The binder, a nanobody, covered a surface of a bacterial cupin domain-containing protein formed mainly by beta strands, where aromatic and aliphatic side chains lay alongside charged ones. All structures and binding changes were computed by structure prediction, not measured in the laboratory.

Target sequence: MGSSLERIISTGQTTPAGEWYDQDTDEWVILLQGEAEISYADGSTIKLGKGDYVFIPAHQKHRIEYTTSEPACLWLAVHVNKGNPERN

Starting nanobody sequence: QVKLEESGGGLVQAGGSLRLSCAASGRTSSLLLVGWFRQTPGKERELVAAISLRSGSTHYADSVKGRFTISRDNAKSTVYLQMNSLKPEDTAVYYCAAVDVEEARLYWGPGTQVTVSS

The two are predicted to dock like this:
Amino acid sequence: MGSSLERIISTGQTTPAGEWYDQDTDEWVILLQGEAEISYADGSTIKLGKGDYVFIPAHQKHRIEYTTSEPACLWLAVHVNKGNPERN
Amino acid sequence: QVKLEESGGGLVQAGGSLRLSCAASGRTSSLLLVGWFRQTPGKERELVAAISLRSGSTHYADSVKGRFTISRDNAKSTVYLQMNSLKPEDTAVYYCAAVDVEEARLYWGPGTQVTVSS
Repeated sequence: MGSSLERIISTGQTTPAGEWYDQDTDEWVILLQGEAEISYADGSTIKLGKGDYVFIPAHQKHRIEYTTSEPACLWLAVHVNKGNPERN
Repeated sequence: QVKLEESGGGLVQAGGSLRLSCAASGRTSSLLLVGWFRQTPGKERELVAAISLRSGSTHYADSVKGRFTISRDNAKSTVYLQMNSLKPEDTAVYYCAAVDVEEARLYWGPGTQVTVSS
């Protein structure tokens, strides 16, 4: 029960124009390698380097503006379920 | 394995302060991100604050900005949440959670009750 974690590798991919991620869970997005930029629907942006993270609340629209390919970006996405934490 | 243990909860009057501690033990070298969550009965758990153990960068929920401060003491393997100007709405069980980036695993503590009386 609880949370799920995904390892994601990106090599220059960006969110297609006019598209947004919009997810049902809160998530921590951690960049373990590479550099990237995320933007939000209100026009704000955040740049991420190795070891940086961002917390994205459920339904906050966001998109990947760029990712590096050398080195490739290695991400860890932690989707936090809003249930009982003792159900590990 | 990592074990997280919260302390510092209790009963406090509105306007008061509490300091929560989250002590990590075991194989802690791969922990990167520590956060505090809270949950009231009948509601979903919400993130309160987070800190990177590598960079020290912090994040706060809008409802606690300016009142709560997350901090770390790497020598003690401990993360703190200083809660000032407490409101009855802050009443909840507070949970510490930590991300191990090598195992890709989220660890949780058992929680500590914070009760703010009006």

Residues were numbered sequentially along each chain, without an antibody numbering scheme.

## Trial 1

The variant with R to Q at position 54 and V to M at position 101 was predicted to underperform the starting design, which was kept. In CDR2, R54 had lain near the like-charged target K50, while V101 in CDR3 had rested against target L32 and L76. The variant could not be placed reliably, leaving the cause unclear.

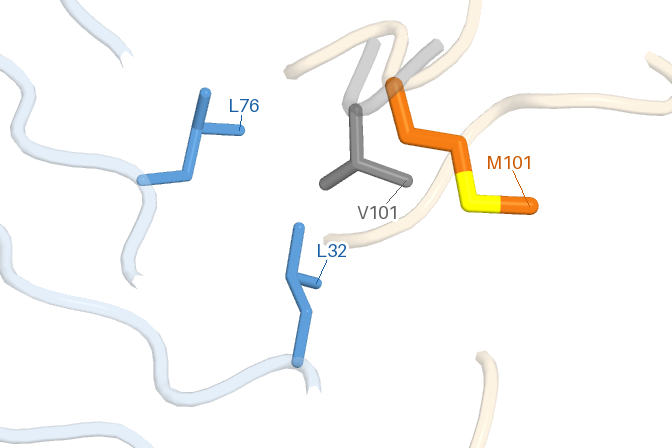
V to M at position 101, with the old side chain gray, the new one orange and target L32 and L76 blue. In every panel, a dashed line is a polar contact in that particular model; the text counts only contacts that most of the models share.

## Trial 2

With L to R at position 33 and G to Q at position 35, both in CDR1, the modelled interaction lost strength against the starting design. L33 had contacted target W28, I30 and Y53, and G35 had grazed W28. No dependable binding geometry emerged, perhaps because long polar side chains suited this hydrophobic patch poorly.

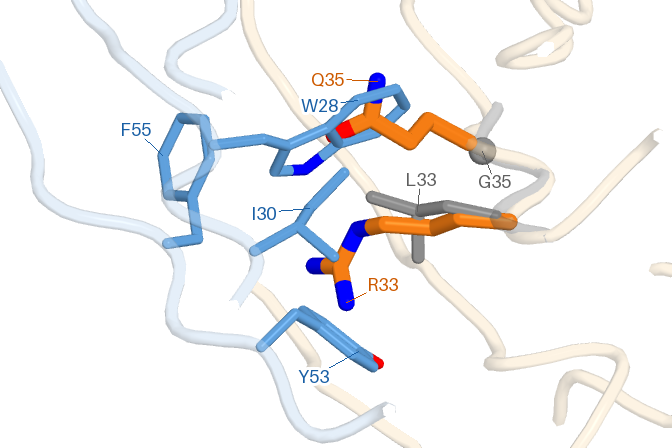
L to R at position 33 and G to Q at position 35, overlaid on the earlier pose beside target W28, I30 and Y53.

## Trial 3

For the binder carrying R to L at position 54, S to K at position 55 and S to T at position 57, predicted association was favored over the starting design. L54 removed a positive charge near target K50. Whereas S55 had lacked a steady contact, K55 formed a salt bridge with target D52, touched G51 and hydrogen-bonded to the K50 backbone. T57 retained a backbone hydrogen bond to target Y53. Better charge matching probably contributed, and all three substitutions were carried forward.

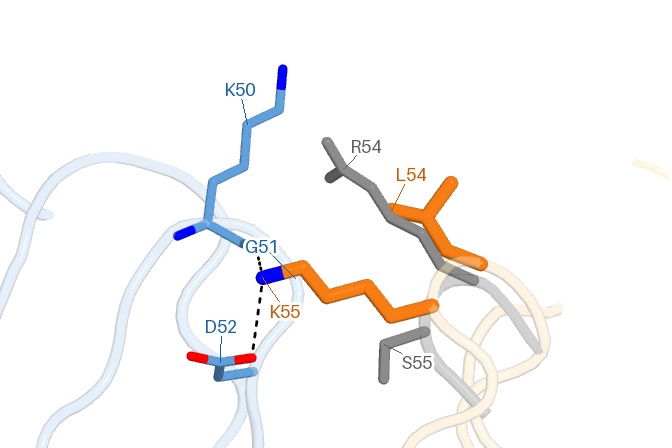
S to K at position 55 and R to L at position 54, with target K50, G51 and D52.

## Trial 4

The expected effect of V to Y at position 99 and L to I at position 106 was much weaker binding than in the best design so far. Both original CDR3 residues had contacted target W28 and V78, and V99 also I30. The variant had no convincing placement, possibly because added bulk or altered branching disturbed this packing.

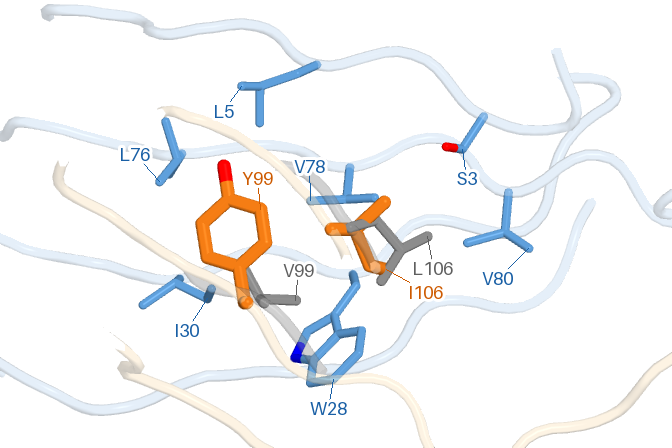
V to Y at position 99 and L to I at position 106, with target W28, I30 and V78.

## Trial 5

In predicted binding, the variant with L to Y at position 33 outperformed the best design so far and replaced it. Tyrosine kept the contacts with target W28, I30 and Y53, reached G51 and hydrogen-bonded to its backbone. The ring apparently preserved hydrophobic packing while the hydroxyl added a polar anchor. Elsewhere, binder W108 gained a hydrogen bond to target S3 but left V80, and binder V99 left target V78.

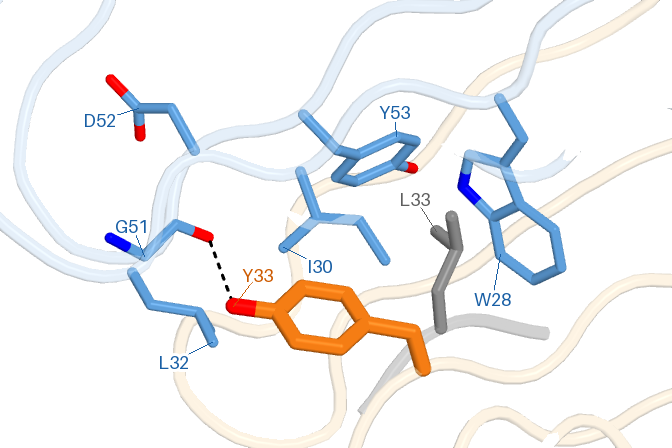
L to Y at position 33, with target W28, I30, G51 and Y53.

## Trial 6

With Y to L at position 33 and A to V at position 104, the computed interaction lost much of its strength against the best design so far. The reversion gave up the packing and hydrogen bond at target G51, and a contact between V104 and target L5 evidently did not compensate.

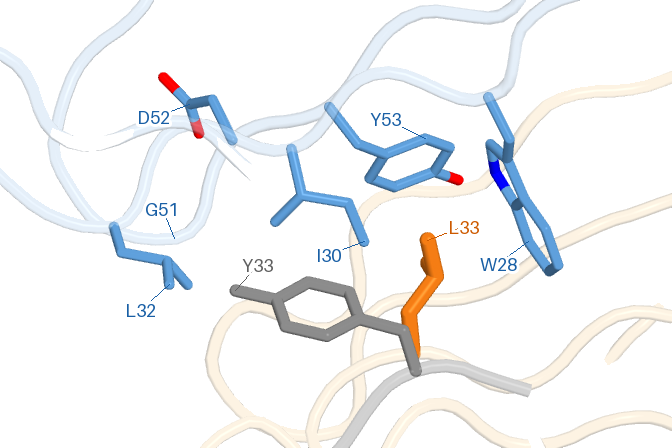
Y to L at position 33, with target W28, I30, G51 and Y53.

## Trial 7

For the binder carrying Y to P at position 33 and I to V at position 51, modelled association was on par with the best design so far, which was retained. The binder shifted and lost the bond from position 33 to target G51. P33 made a backbone hydrogen bond to target Y53, binder V51 and V34 made others to target W28, and binder L32 met target I30 and Y53. This rearrangement may have offset the loss of tyrosine.

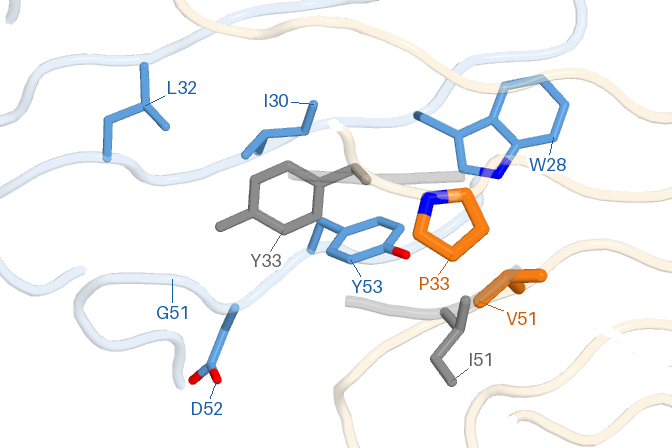
Y to P at position 33 and I to V at position 51, with target W28, I30 and Y53.

## Trial 8

The predicted effect of A to I at position 50 and A to E at position 104 was stronger binding, and both joined the best design so far. I50 kept alanine's contacts with target W28 and Y53 and extended to F55. Where A104 had only brushed the surface, E104 lay against target R7 and L76 and formed a salt bridge with R7. Fuller packing, charge pairing or both could have accounted for the gain.

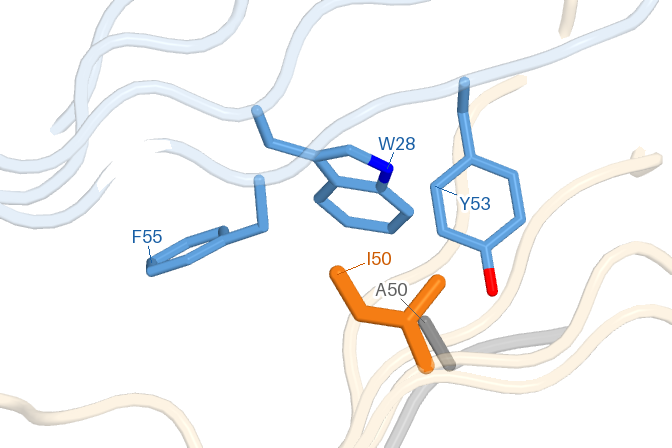
A to I at position 50, with target W28, Y53 and F55.

## Trial 9

The variant with L to F at position 32 and I to L at position 50 outperformed the best design so far in computed binding and was carried forward. Binder position 32 had no steady contact before or after, and L50 met the same target aromatics as I50, so these contacts did not explain the gain. Elsewhere, binder T57 settled against target Y53 and binder L106 against target L5.

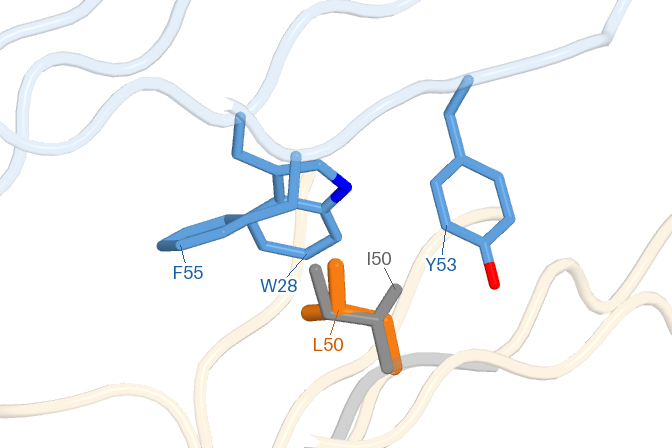
I to L at position 50, with target W28, Y53 and F55.

## Trial 10

With L to S at position 106, the predicted interaction weakened sharply against the best design so far. Serine exchanged leucine's packing against target L5 and V78 for a hydrogen bond to S3, and binder E44 lost its salt bridge with target R87. This lone substitution suggested that a small polar group could not replace hydrophobic bulk here.

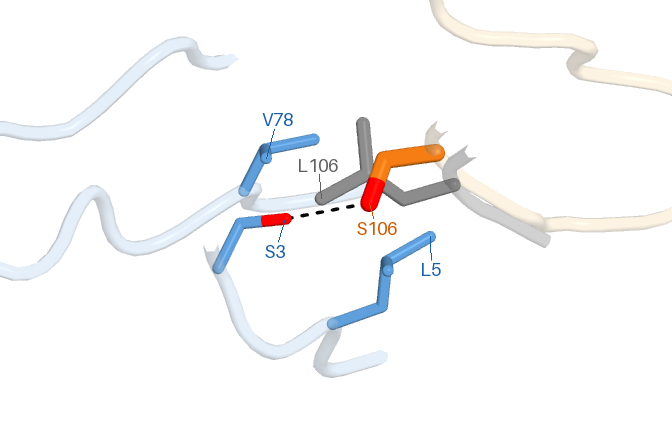
L to S at position 106, with target S3, L5 and V78.

## Trial 11

G to Y at position 35 and H to W at position 59 were expected to make binding far weaker than in the best design so far. G35 had lightly touched target W28, while H59 had lain against target Y53 and F55. No reliable complex emerged, and either larger ring may have crowded the interface.

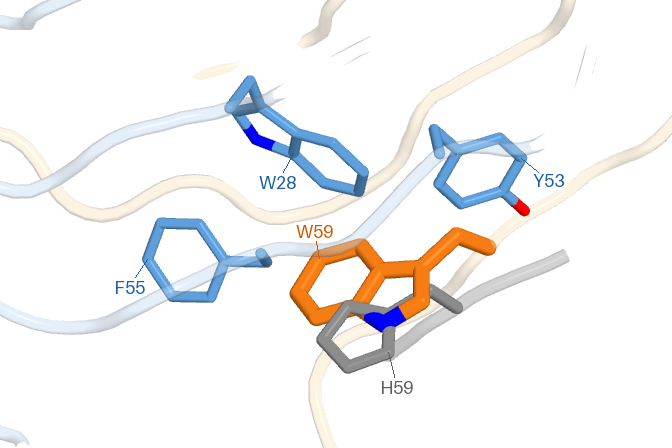
H to W at position 59, with target W28, Y53 and F55.

## Trial 12

For the binder carrying L to F at position 50, S to W at position 52 and T to M at position 58, predicted association was strongly disfavored relative to the best design so far. All three original residues had touched target Y53, T58 only marginally. The variant's placement was uncertain, but the combined bulk plausibly kept CDR2 from lying close to that strand.

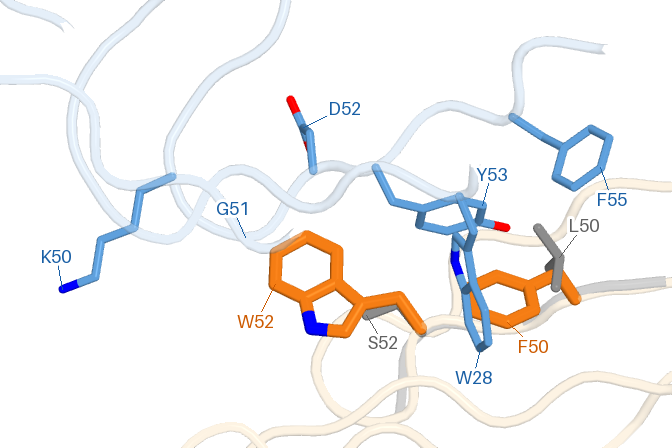
L to F at position 50 and S to W at position 52, overlaid on the earlier pose beside target W28, Y53 and F55.

## Trial 13

The variant with Y to T at position 33 greatly underperformed the best design so far in modelled binding. Threonine still contacted target W28, I30 and Y53 and hydrogen-bonded to W28, but no longer reached G51. Tyrosine's reach and broad ring therefore seemed important, at least without a rearrangement like that in the proline variant.

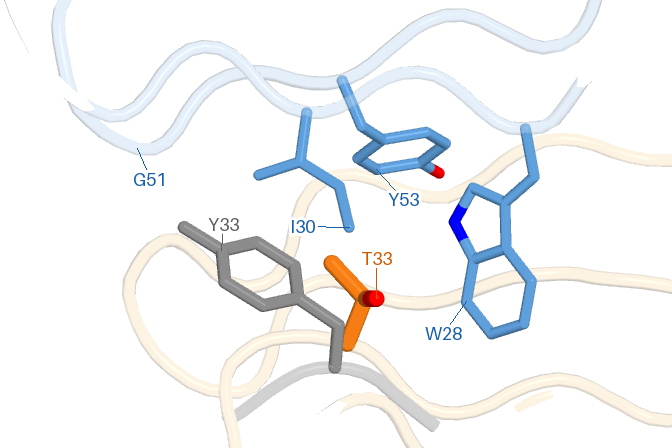
Y to T at position 33, with target W28, I30, G51 and Y53.

## Trial 14

With Y to L at position 33 and L to M at position 106, the computed interaction lost considerable strength against the best design so far. L33 again lacked the hydrogen bond to target G51, and M106 touched target S3 in place of L5 and V78. Both losses may have contributed.

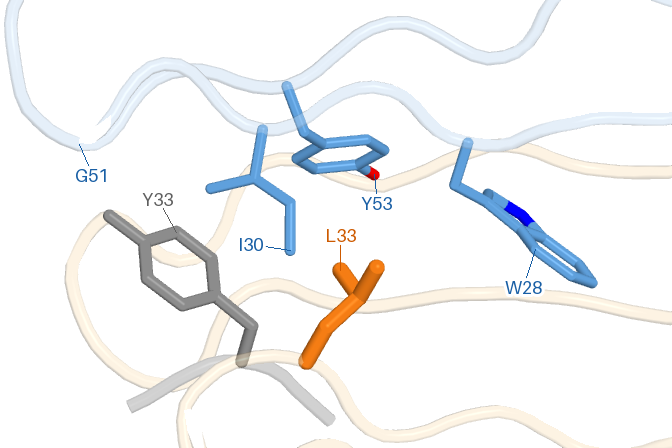
Y to L at position 33, with target W28, I30, G51 and Y53.

## Trial 15

For the binder carrying L to D at position 50 and R to W at position 105, predicted association was heavily disfavored relative to the best design so far. L50 had sat among target W28, Y53 and F55, whereas R105 had only skimmed target L5. Burying a carboxylate among aromatic rings is generally costly, but no trustworthy structure was available to support that explanation.

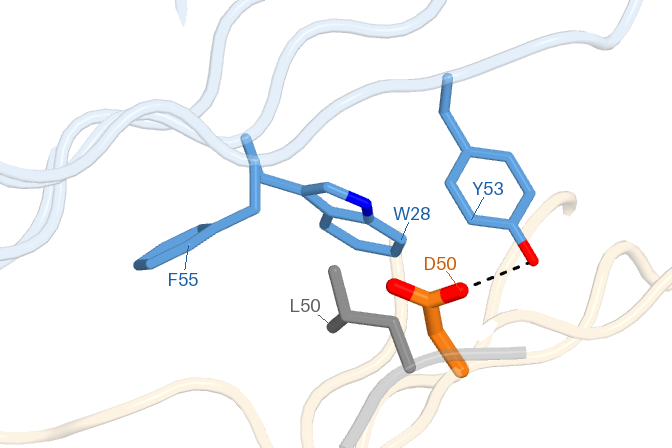
L to D at position 50, with target W28, Y53 and F55.

## Trial 16

The expected effect of Y to I at position 33, T to F at position 57 and R to I at position 105 was far weaker binding than in the best design so far. Isoleucine lacked the hydroxyl that Y33 could offer target G51, and phenylalanine added bulk where T57 had met target Y53. The variant found no clear orientation, so these causes remained conjectural.

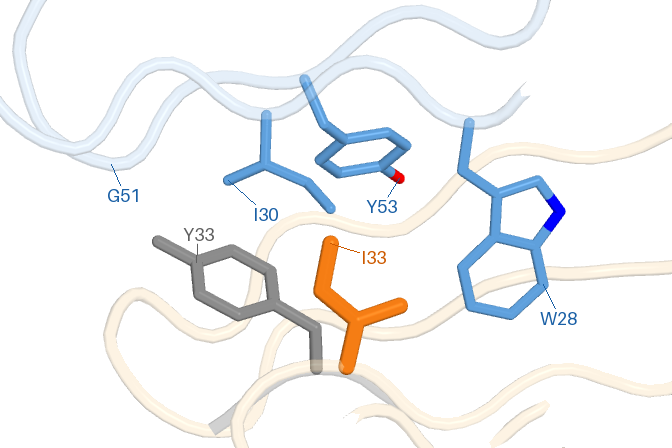
Y to I at position 33, with target W28, I30, G51 and Y53.

## Trial 17

The variant with L to R at position 50 and S to T at position 52 was predicted to underperform the best design so far by a wide margin. L50 and S52 had both rested on target Y53, and the new contacts could not be assigned. Arginine's charge and length may have suited the aromatic patch poorly, although threonine's branch could also have interfered.

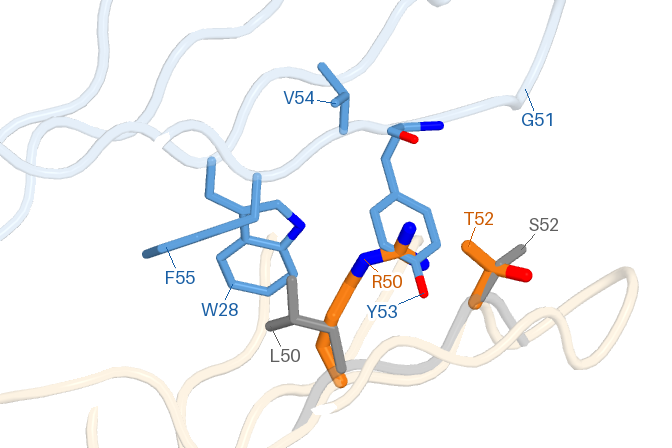
L to R at position 50 and S to T at position 52, overlaid on the earlier pose beside target W28, Y53 and F55.

## Trial 18

With Y to W at position 33, V to Y at position 101 and L to M at position 106, the modelled interaction weakened greatly against the best design so far. Y33 had bonded to target G51, V101 had touched target L32, and L106 had covered target L5 and V78. The larger rings may have fitted poorly, but the complex was too uncertain to tell.

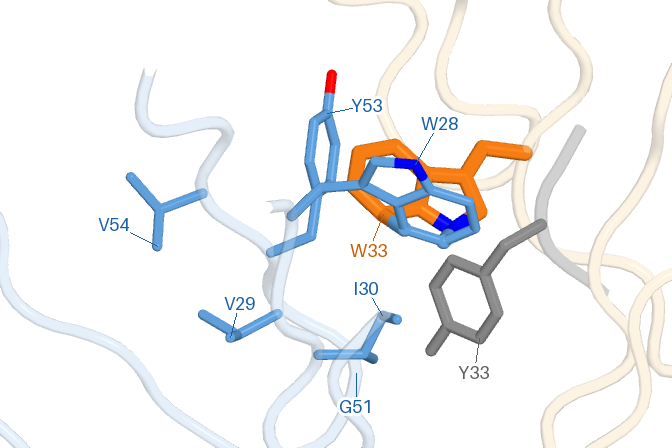
Y to W at position 33, with target W28, I30, G51 and Y53.

## Trial 19

For the binder carrying V to I at position 34 and L to M at position 106, computed association was strongly disfavored relative to the best design so far. I34, like valine, scarcely reached target W28, while M106 kept target V78 but exchanged L5 for W28. The binder shifted, and its E44 lost the salt bridge with target R87. Either substitution could have prompted the movement.

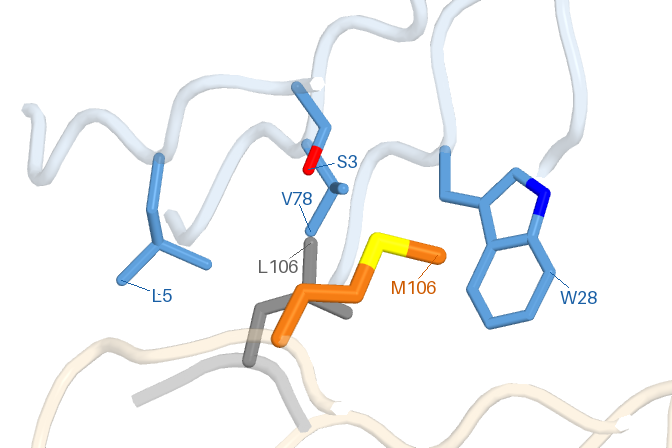
L to M at position 106, with target S3, L5, W28 and V78.

## The resulting design

The overall best design came from trial 9 and was predicted to bind far better than the starting nanobody, with a confidently modelled interface. Its substituted residues were F32, Y33, L50, L54, K55, T57 and E104.

Final sequence: QVKLEESGGGLVQAGGSLRLSCAASGRTSSLFYVGWFRQTPGKERELVALISLLKGTTHYADSVKGRFTISRDNAKSTVYLQMNSLKPEDTAVYYCAAVDVEEERLYWGPGTQVTVSS

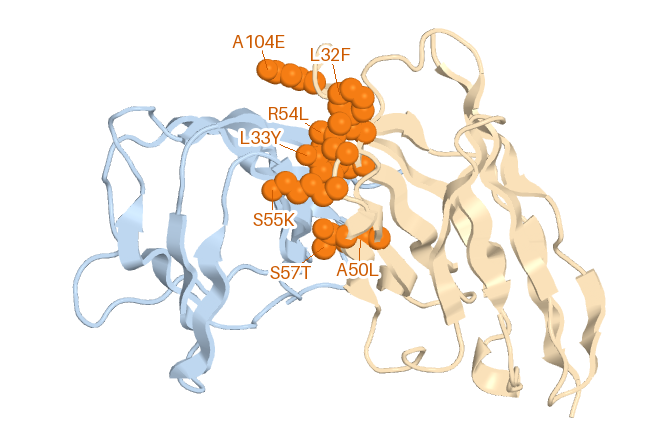
The final complex, with the target pale blue, the binder pale orange and side chains that differed from the start as orange spheres.

The predictions favored a closely fitted hydrophobic center over target W28, I30, Y53 and F55. Tyrosine at binder position 33 combined packing with a hydrogen bond to the target G51 backbone, and leucine at position 106 covered target L5 and V78. Both preferences were supported by single substitutions. Combined substitutions pointed to a medium-sized aliphatic residue at position 50. Binder F37, L47, H59, V99 and V101 extended the packing, with the small S52 and T57 against target Y53.

Around this center, the predictions favored complementary charges: binder K55 opposite target D52, binder E104 opposite target R7 and framework E44 opposite target R87, with a neutral residue at position 54. They disfavored serine at position 106 and threonine at position 33. Variants with charge at position 33 or 50, methionine at position 106, or larger side chains at positions 35, 52, 99 or 101 also fared poorly, although those substitutions were only tested alongside others.